# An antibody Fv against a DUF4214 domain-containing protein

The starting design is an antibody Fv set against a largely helical target, a DUF4214 domain-containing protein from Oscillatoriales. All structures and binding effects here are model predictions, not experimental findings.

Target: MNPEATQRLQESIQKTLSTHAKSDKSYLWMAYWVIFEREADADGLEGWLNDIKSGLSRADVIKKMVESSEFKKRLSDVTS

Starting design: VH: EVQLVQSGAEVKKPGASVKVSCKASGYTSDFTFVYWVRQAPGQGLEWIGEIFPFEETTNFNEKFKSRATLTVDTSTSTAYLELSSLRSEDTAVYYCARGLRWDYWGQGTLVTVSS VL: DIQMTQSPSSLSASVGDRVTITCKASQNIFIYLAWFQQKPGKAPKGLIYSANSLQSGVPSRFSGSGSGTDFTLTISSLQPEDFATYYCQQYLIIPRTFGQGTKVEIK

In silico complex, binder last:
Amino acid sequence: MNPEATQRLQESIQKTLSTHAKSDKSYLWMAYWVIFEREADADGLEGWLNDIKSGLSRADVIKKMVESSEFKKRLSDVTS
Amino acid sequence: EVQLVQSGAEVKKPGASVKVSCKASGYTSDFTFVYWVRQAPGQGLEWIGEIFPFEETTNFNEKFKSRATLTVDTSTSTAYLELSSLRSEDTAVYYCARGLRWDYWGQGTLVTVSS
Amino acid sequence: DIQMTQSPSSLSASVGDRVTITCKASQNIFIYLAWFQQKPGKAPKGLIYSANSLQSGVPSRFSGSGSGTDFTLTISSLQPEDFATYYCQQYLIIPRTFGQGTKVEIK
């Protein structure tokens, strides 16, 4: 997927999640459901929470998730 | 196996409110969405809104946002839709569904608004 | 809002026919497309998510294809239990929106 399509997807997901998740945990759970269509695993959730604590924005989390190998595999499985 | 059982049919007058319940049996998680959809007689499906039970985060179709309230009682695994200021065009079957994949659906609740 | 347009609105077919239903989104929804089946007096039932992934327990005669704006549901060999109304749904953005439905009737 080209960079422009990736950015449009990221922005669409951010709009869907921009309504008030009161905690980073709630935001991450919803991001896992939207992006990966699976439950957040404990290790993944902990890693993202630590990254946010260290200064990674919620928008940057979404960017990293849509650029991940897991997500790229999801898209390629649909097109194969 | 998860089953969703909804409350019974309701007959309401214009201007009243209705509260529809959706009880899950079997295992459920506070980290799966509960969706609410309605279907007017002979019509298609219309999404009303959704609730993520953890912290009760909600998203609404703007059409309903001023009149709809979504809540959950996690101790009883029951979600609720309350729709206020009812009009005749609110006559519909109201469904709850759970999971991102909309895996489980309630049986539907007919709400009739008659003048 | 993203509008979902299905074609055809209705069709008549015989048992054993190959049936194809199309769904067009007014904006790019990537792979965030689901298909549902609904029989009279019953709740909808999920068939396909992520454009082409079968829900658990759905017979392999159902398949989905497409991405972006143009999507297709195919029933390779229609069975008596497949006479129903079919809906597509986009779930990328809020509000979640459904197509107007396609009624599949026995010929």

Numbering runs sequentially along each chain, and binder residues are labeled heavy or light. Heavy-chain aromatics cover the target's Trp29 and Met30, while CDR-H2 reaches the stretch from His20 to Ser26. CDR-H3 meets Trp33 and Glu37. The light chain spans the target's first helix, Val34, Glu37 and the helix bearing Arg74, Leu75 and Val78.

## The heavy chain along His20 to Trp29

When heavy S29F, heavy F31Y and light I94T are modeled together, the complex is stabilized. Heavy Tyr31 stays against the target's Trp29 but gives up Lys25 and Trp33, light Thr94 leaves Thr16, and heavy position 29 has no steady contact either way. Heavy Phe33 and Glu50 now engage the target's His20, which may explain the gain, though no single change can be credited. This variant becomes the running best.

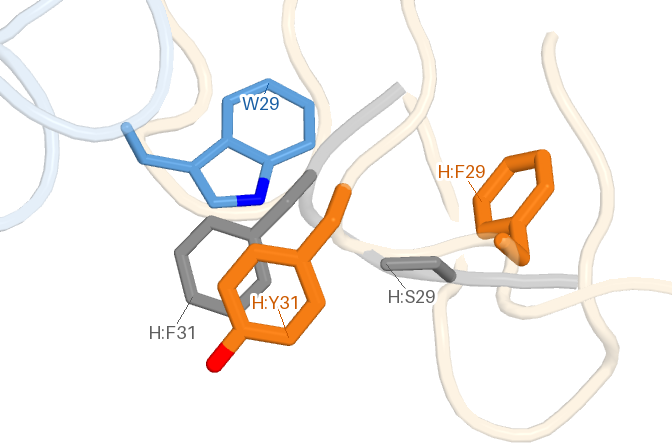
Heavy F31Y and S29F with target Trp29, the old binder laid onto the new pose; old side chains are gray, new ones orange and target residues blue. The close-ups each come from a single predicted structure, whose polar contacts are dashed; the description keeps to bonds found in a majority of the models.

Looking at heavy F52L with E55T, the predicted binding verdict is strongly unfavorable. Leu52 keeps the target's His20 and Met30 but loses Trp29, and the shorter Thr55 drops the hydrogen bonds to Ser23 and Ser26. Lost aromatic packing and lost polar reach are both plausible causes.

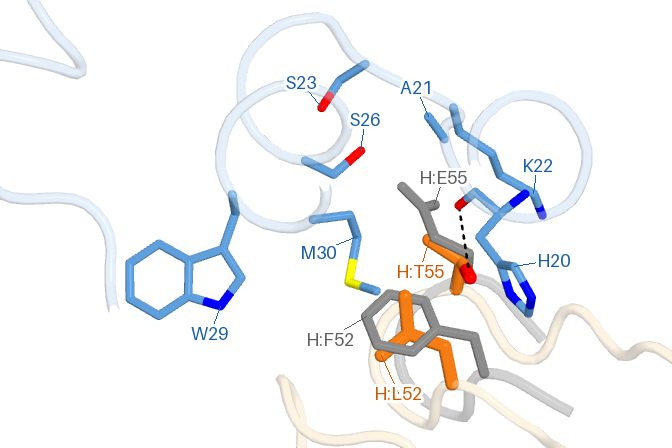
Heavy E55T and F52L with target residues including His20, Ser23, Ser26 and Trp29.

After heavy T57S, heavy R101K and light I93L, the predicted affinity is lower. Lacking threonine's methyl group, heavy Ser57 loses the target's Lys22 and some hydrogen bonding to His20. Heavy Lys101 rests against Glu37 without arginine's salt bridge, while light Leu93 still meets Ser12. The heavy changes seem the likelier cost.

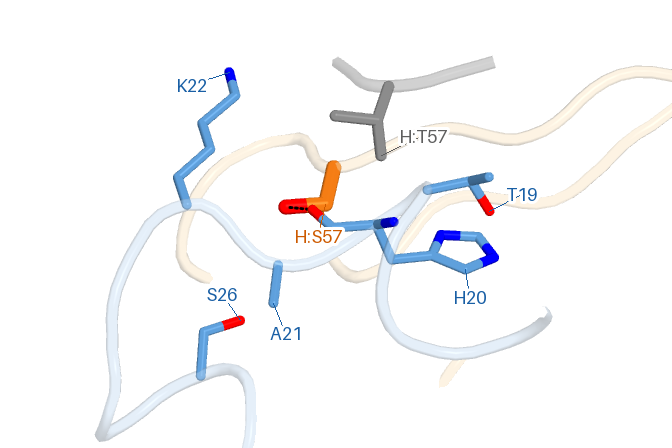
Heavy T57S with target residues including His20 and Lys22.

Predicted affinity following heavy Y31F, F54V and E55Y, with the running best as reference, decreases sharply. Phe31 regains a backbone hydrogen bond to the target's Trp33, and Val54 loses a marginal contact with Ser26. Tyr55 lies against Ser26 without any of glutamate's hydrogen bonds, and heavy Thr57 loosens on His20. A bulky ring probably fits this polar site poorly.

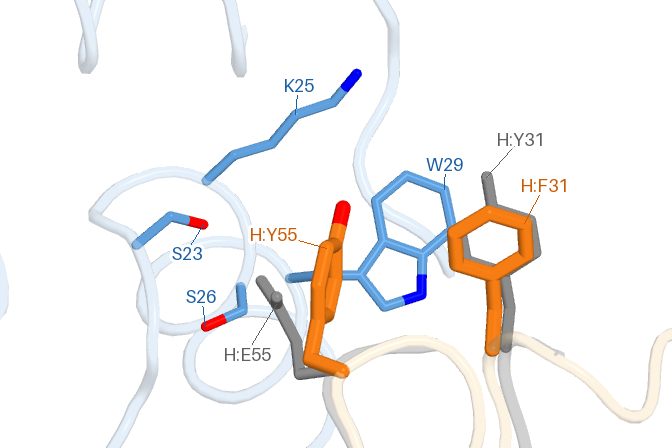
Heavy E55Y and Y31F with target Ser23, Lys25, Ser26 and Trp29, the old binder laid onto the new pose.

## Glu37, CDR-L3 and the edges of CDR-H2

In the model, light Y49W appears to compromise binding. This framework position lies against the target's Glu37 with either ring. New hydrogen bonds form to Glu37, but heavy Phe52 loses Trp29 and heavy Glu55 loses its backbone bond to Lys22, so the larger indole may shift how the Fv sits.

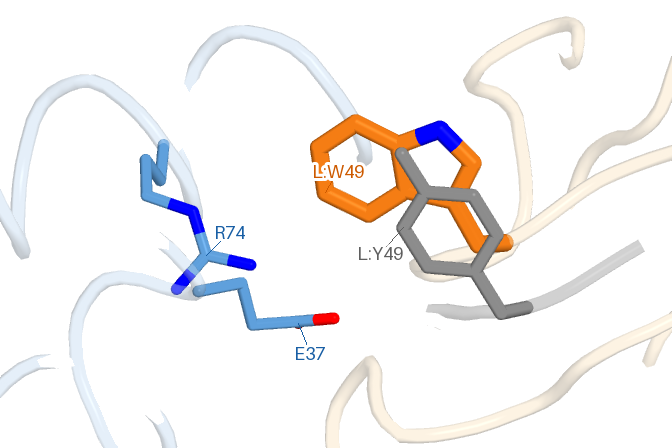
Light Y49W with target Glu37 and Arg74.

When light R96P is modeled, the complex is destabilized. Arg96 only grazes the target's Thr16, and proline makes no steady contact. Light Ile93 also loses Ser12, suggesting that proline's constrained backbone reshapes CDR-L3.

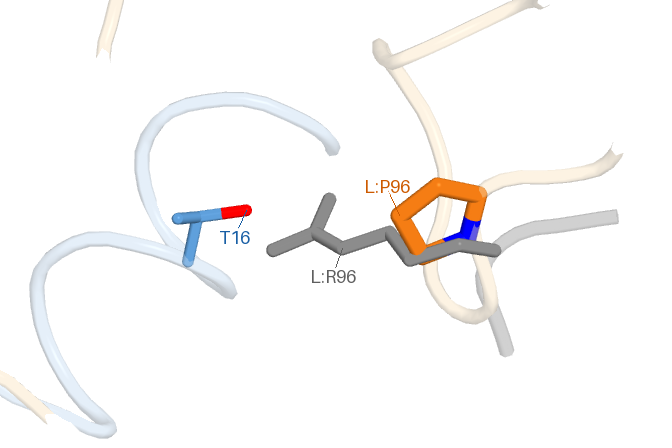
Light R96P with target Thr16.

Looking at heavy T58S with light I93V, the predicted verdict is favorable, and both are carried forward. Each removes a carbon while keeping the same contacts: heavy Ser58 skims the target's Thr19 and His20, and light Val93 sits on Ser12. Heavy Glu55 gains a hydrogen bond to Ser23, but that also appears in weaker variants, so the contacts explain little.

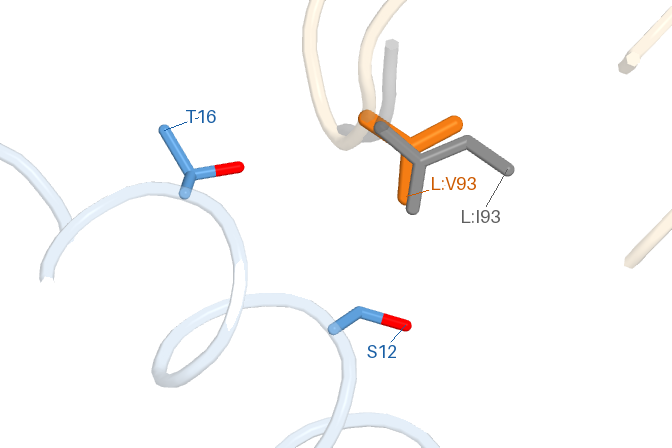
Light I93V with target Ser12 and Thr16.

After heavy P53V, the predicted affinity is higher, and the change joins the running best. Neither residue steadily touches the target, although heavy Leu100 moves from Val34 to Trp29. The effect is presumably indirect, perhaps because removing proline lets CDR-H2 settle differently.

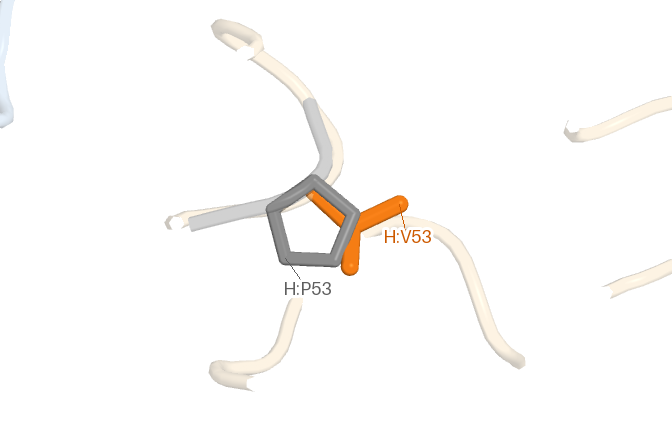
Heavy P53V, with no target residue close enough to be drawn.

## CDR-L1 and the helices beneath it

Predicted affinity following light I31W and L92N falls far below that of the running best. Trp31 reaches the target's Leu9 and Phe71 but leaves Arg74, and polar Asn92 only brushes Ser12 and Thr16. The salt bridge from heavy Arg101 to Glu37 disappears, as does light Asn52's contact with Val78. The large ring may displace more than it adds, though its effect is not isolated.

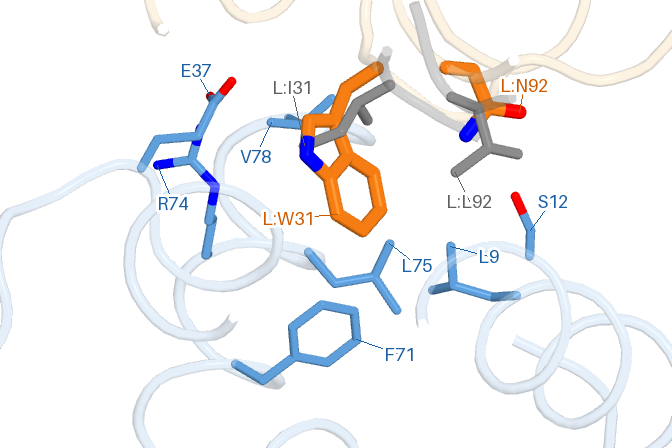
Light I31W and L92N with target residues including Leu9, Ser12, Phe71 and Arg74.

In the model, light Y32F, Y49I and V93F together appear to weaken binding. Phe32 adds packing on the target's Leu9 and Phe71 but has no hydroxyl to bond with the Val34 backbone. Ile49 hardly reaches Glu37, and Phe93 gains no partner beyond Ser12. The extra hydrophobic contact seemingly fails to repay these losses.

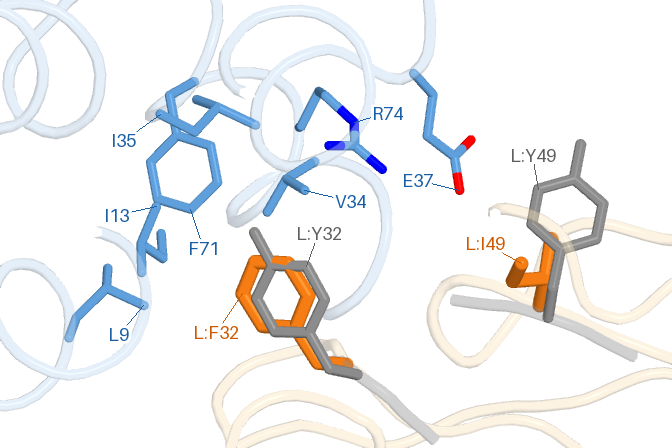
Light Y32F and Y49I with target residues including Leu9, Val34, Glu37 and Phe71.

When light N28Y is modeled, the complex is less stable. Asn28 lightly touches the target's Arg8, whereas tyrosine finds no steady partner. So small a contact does not readily explain the drop.

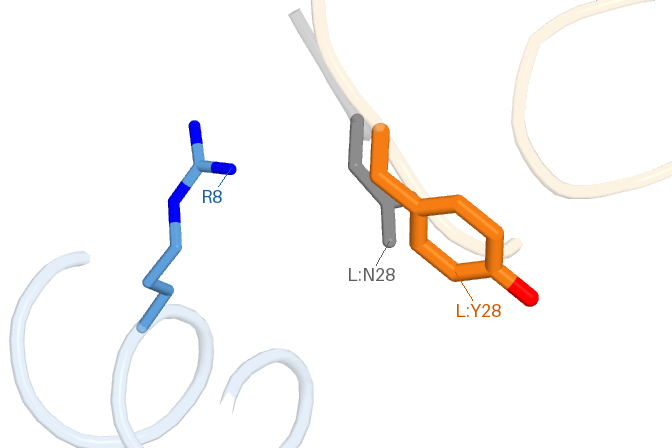
Light N28Y with target Arg8.

## CDR-H2 and the light chain near Arg74

Looking at heavy E55D with light N28T, the predicted verdict is strongly unfavorable. Heavy Asp55 keeps the charge and its bonds to the target's Lys22 and Ser26, but loses Ser23, while heavy Phe33 and Glu50 come away from His20. Light Thr28 grazes Arg8 as before. Side-chain length at heavy 55 therefore seems to matter beyond charge.

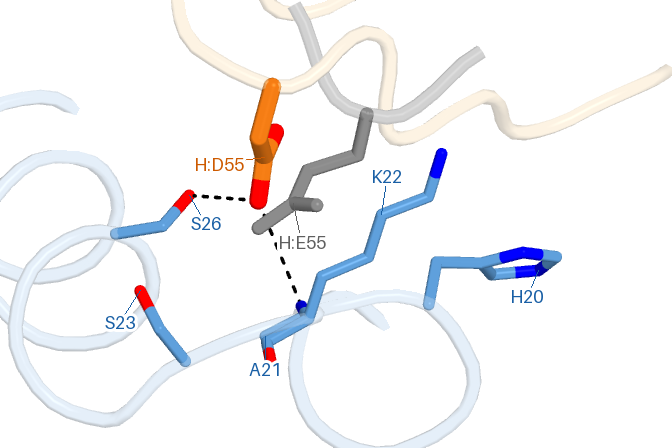
Heavy E55D with target His20, Ala21, Lys22, Ser23 and Ser26.

After heavy T57S and N59H, the predicted affinity is much lower. Ser57 again loses the target's Lys22 and part of the hydrogen bonding to His20. His59 sits on Thr19 as asparagine does, and light Val93 loses Ser12. The repeated losses point toward threonine at heavy 57, although serine is never tried alone.

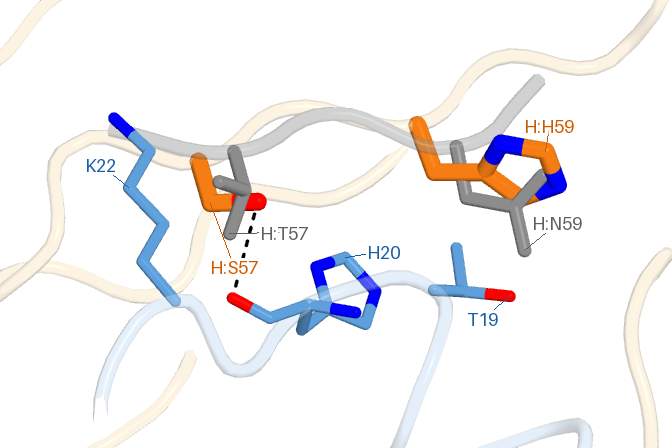
Heavy T57S and N59H with target Thr19, His20 and Lys22.

Predicted affinity following heavy F54D, heavy S58V and light I31V decreases relative to the running best. The heavy positions remain marginal contacts, but heavy Glu55 loses its backbone bond to the target's Lys22. Light Val31 keeps Leu75 and Val78 yet falls short of Arg74, which light Tyr32 now bonds instead. Any of these changes could be responsible.

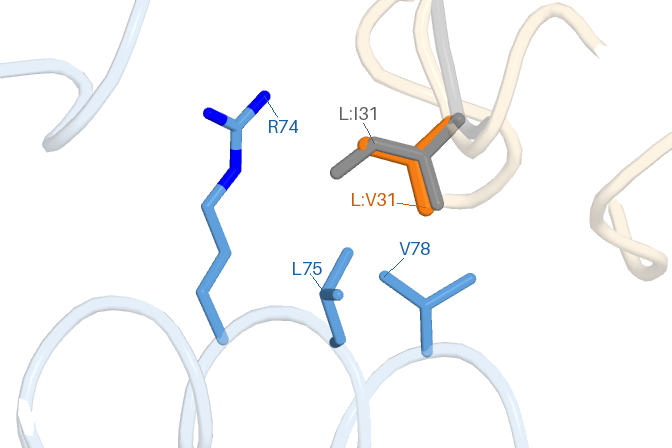
Light I31V with target Arg74, Leu75 and Val78.

In the model, heavy F54L with light S50T appears to be neutral, and neither is kept. Heavy Leu54 skims the target's Ser26 as phenylalanine does. Light Thr50 trades serine's hydrogen bond to Arg74 for faint contacts, and light Ile31 loses Arg74 too. New packing by heavy Phe52 on Ser26 and heavy Glu55 on Ala21 may compensate.

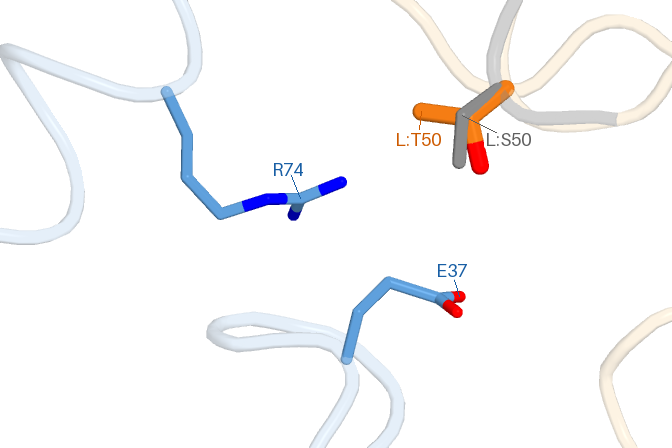
Light S50T with target Glu37 and Arg74.

## The whole interface

The best design carries heavy S29F, F31Y, P53V and T58S with light I93V and I94T. It is predicted to bind far better than the start, with a confidently modeled interface.

Final design: VH: EVQLVQSGAEVKKPGASVKVSCKASGYTFDYTFVYWVRQAPGQGLEWIGEIFVFEETSNFNEKFKSRATLTVDTSTSTAYLELSSLRSEDTAVYYCARGLRWDYWGQGTLVTVSS VL: DIQMTQSPSSLSASVGDRVTITCKASQNIFIYLAWFQQKPGKAPKGLIYSANSLQSGVPSRFSGSGSGTDFTLTISSLQPEDFATYYCQQYLVTPRTFGQGTKVEIK

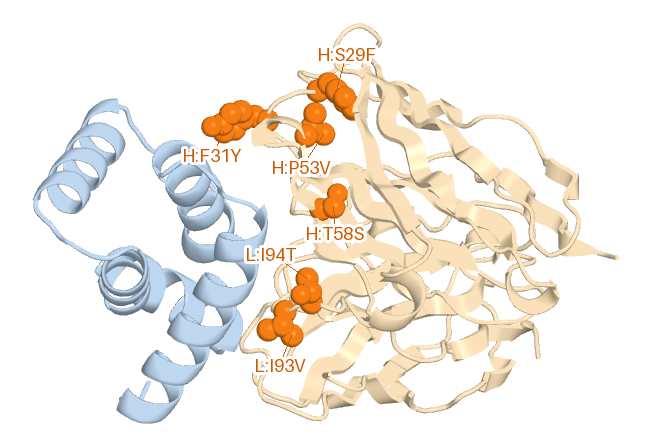
The final complex, with the target pale blue, the binder pale orange and side chains that differ from the start as orange spheres.

The predictions favor a close, polar fit to the target's His20 to Ser26 stretch. Heavy Glu50 and Thr57 hydrogen-bond to His20, and heavy Glu55 reaches Lys22, Ser23 and Ser26. Beside them, the aromatic heavy Tyr31, Phe33 and Phe52 cover His20, Trp29 and Met30, with heavy Leu100 on Trp29 and Trp33.

At the target's Glu37, they favor a salt bridge from heavy Arg101 and packing from light Tyr49. Elsewhere on the light chain, they favor a hydroxyl-bearing Tyr32 for the Val34 backbone, a medium-sized Ile31 against Arg74, Leu75 and Val78, and aliphatic Leu92 and Val93 over Ser12.

The modeled gains come from variants that leave most of these anchors alone and alter peripheral or noncontacting positions. The predictions disfavor shorter or aromatic replacements at heavy 55, serine at heavy 57, tryptophan at light 31 or 49, tyrosine at light 28 and proline at light 96. Only the changes at light 49, 28 and 96 are isolated, so the other cautions rest on combined variants.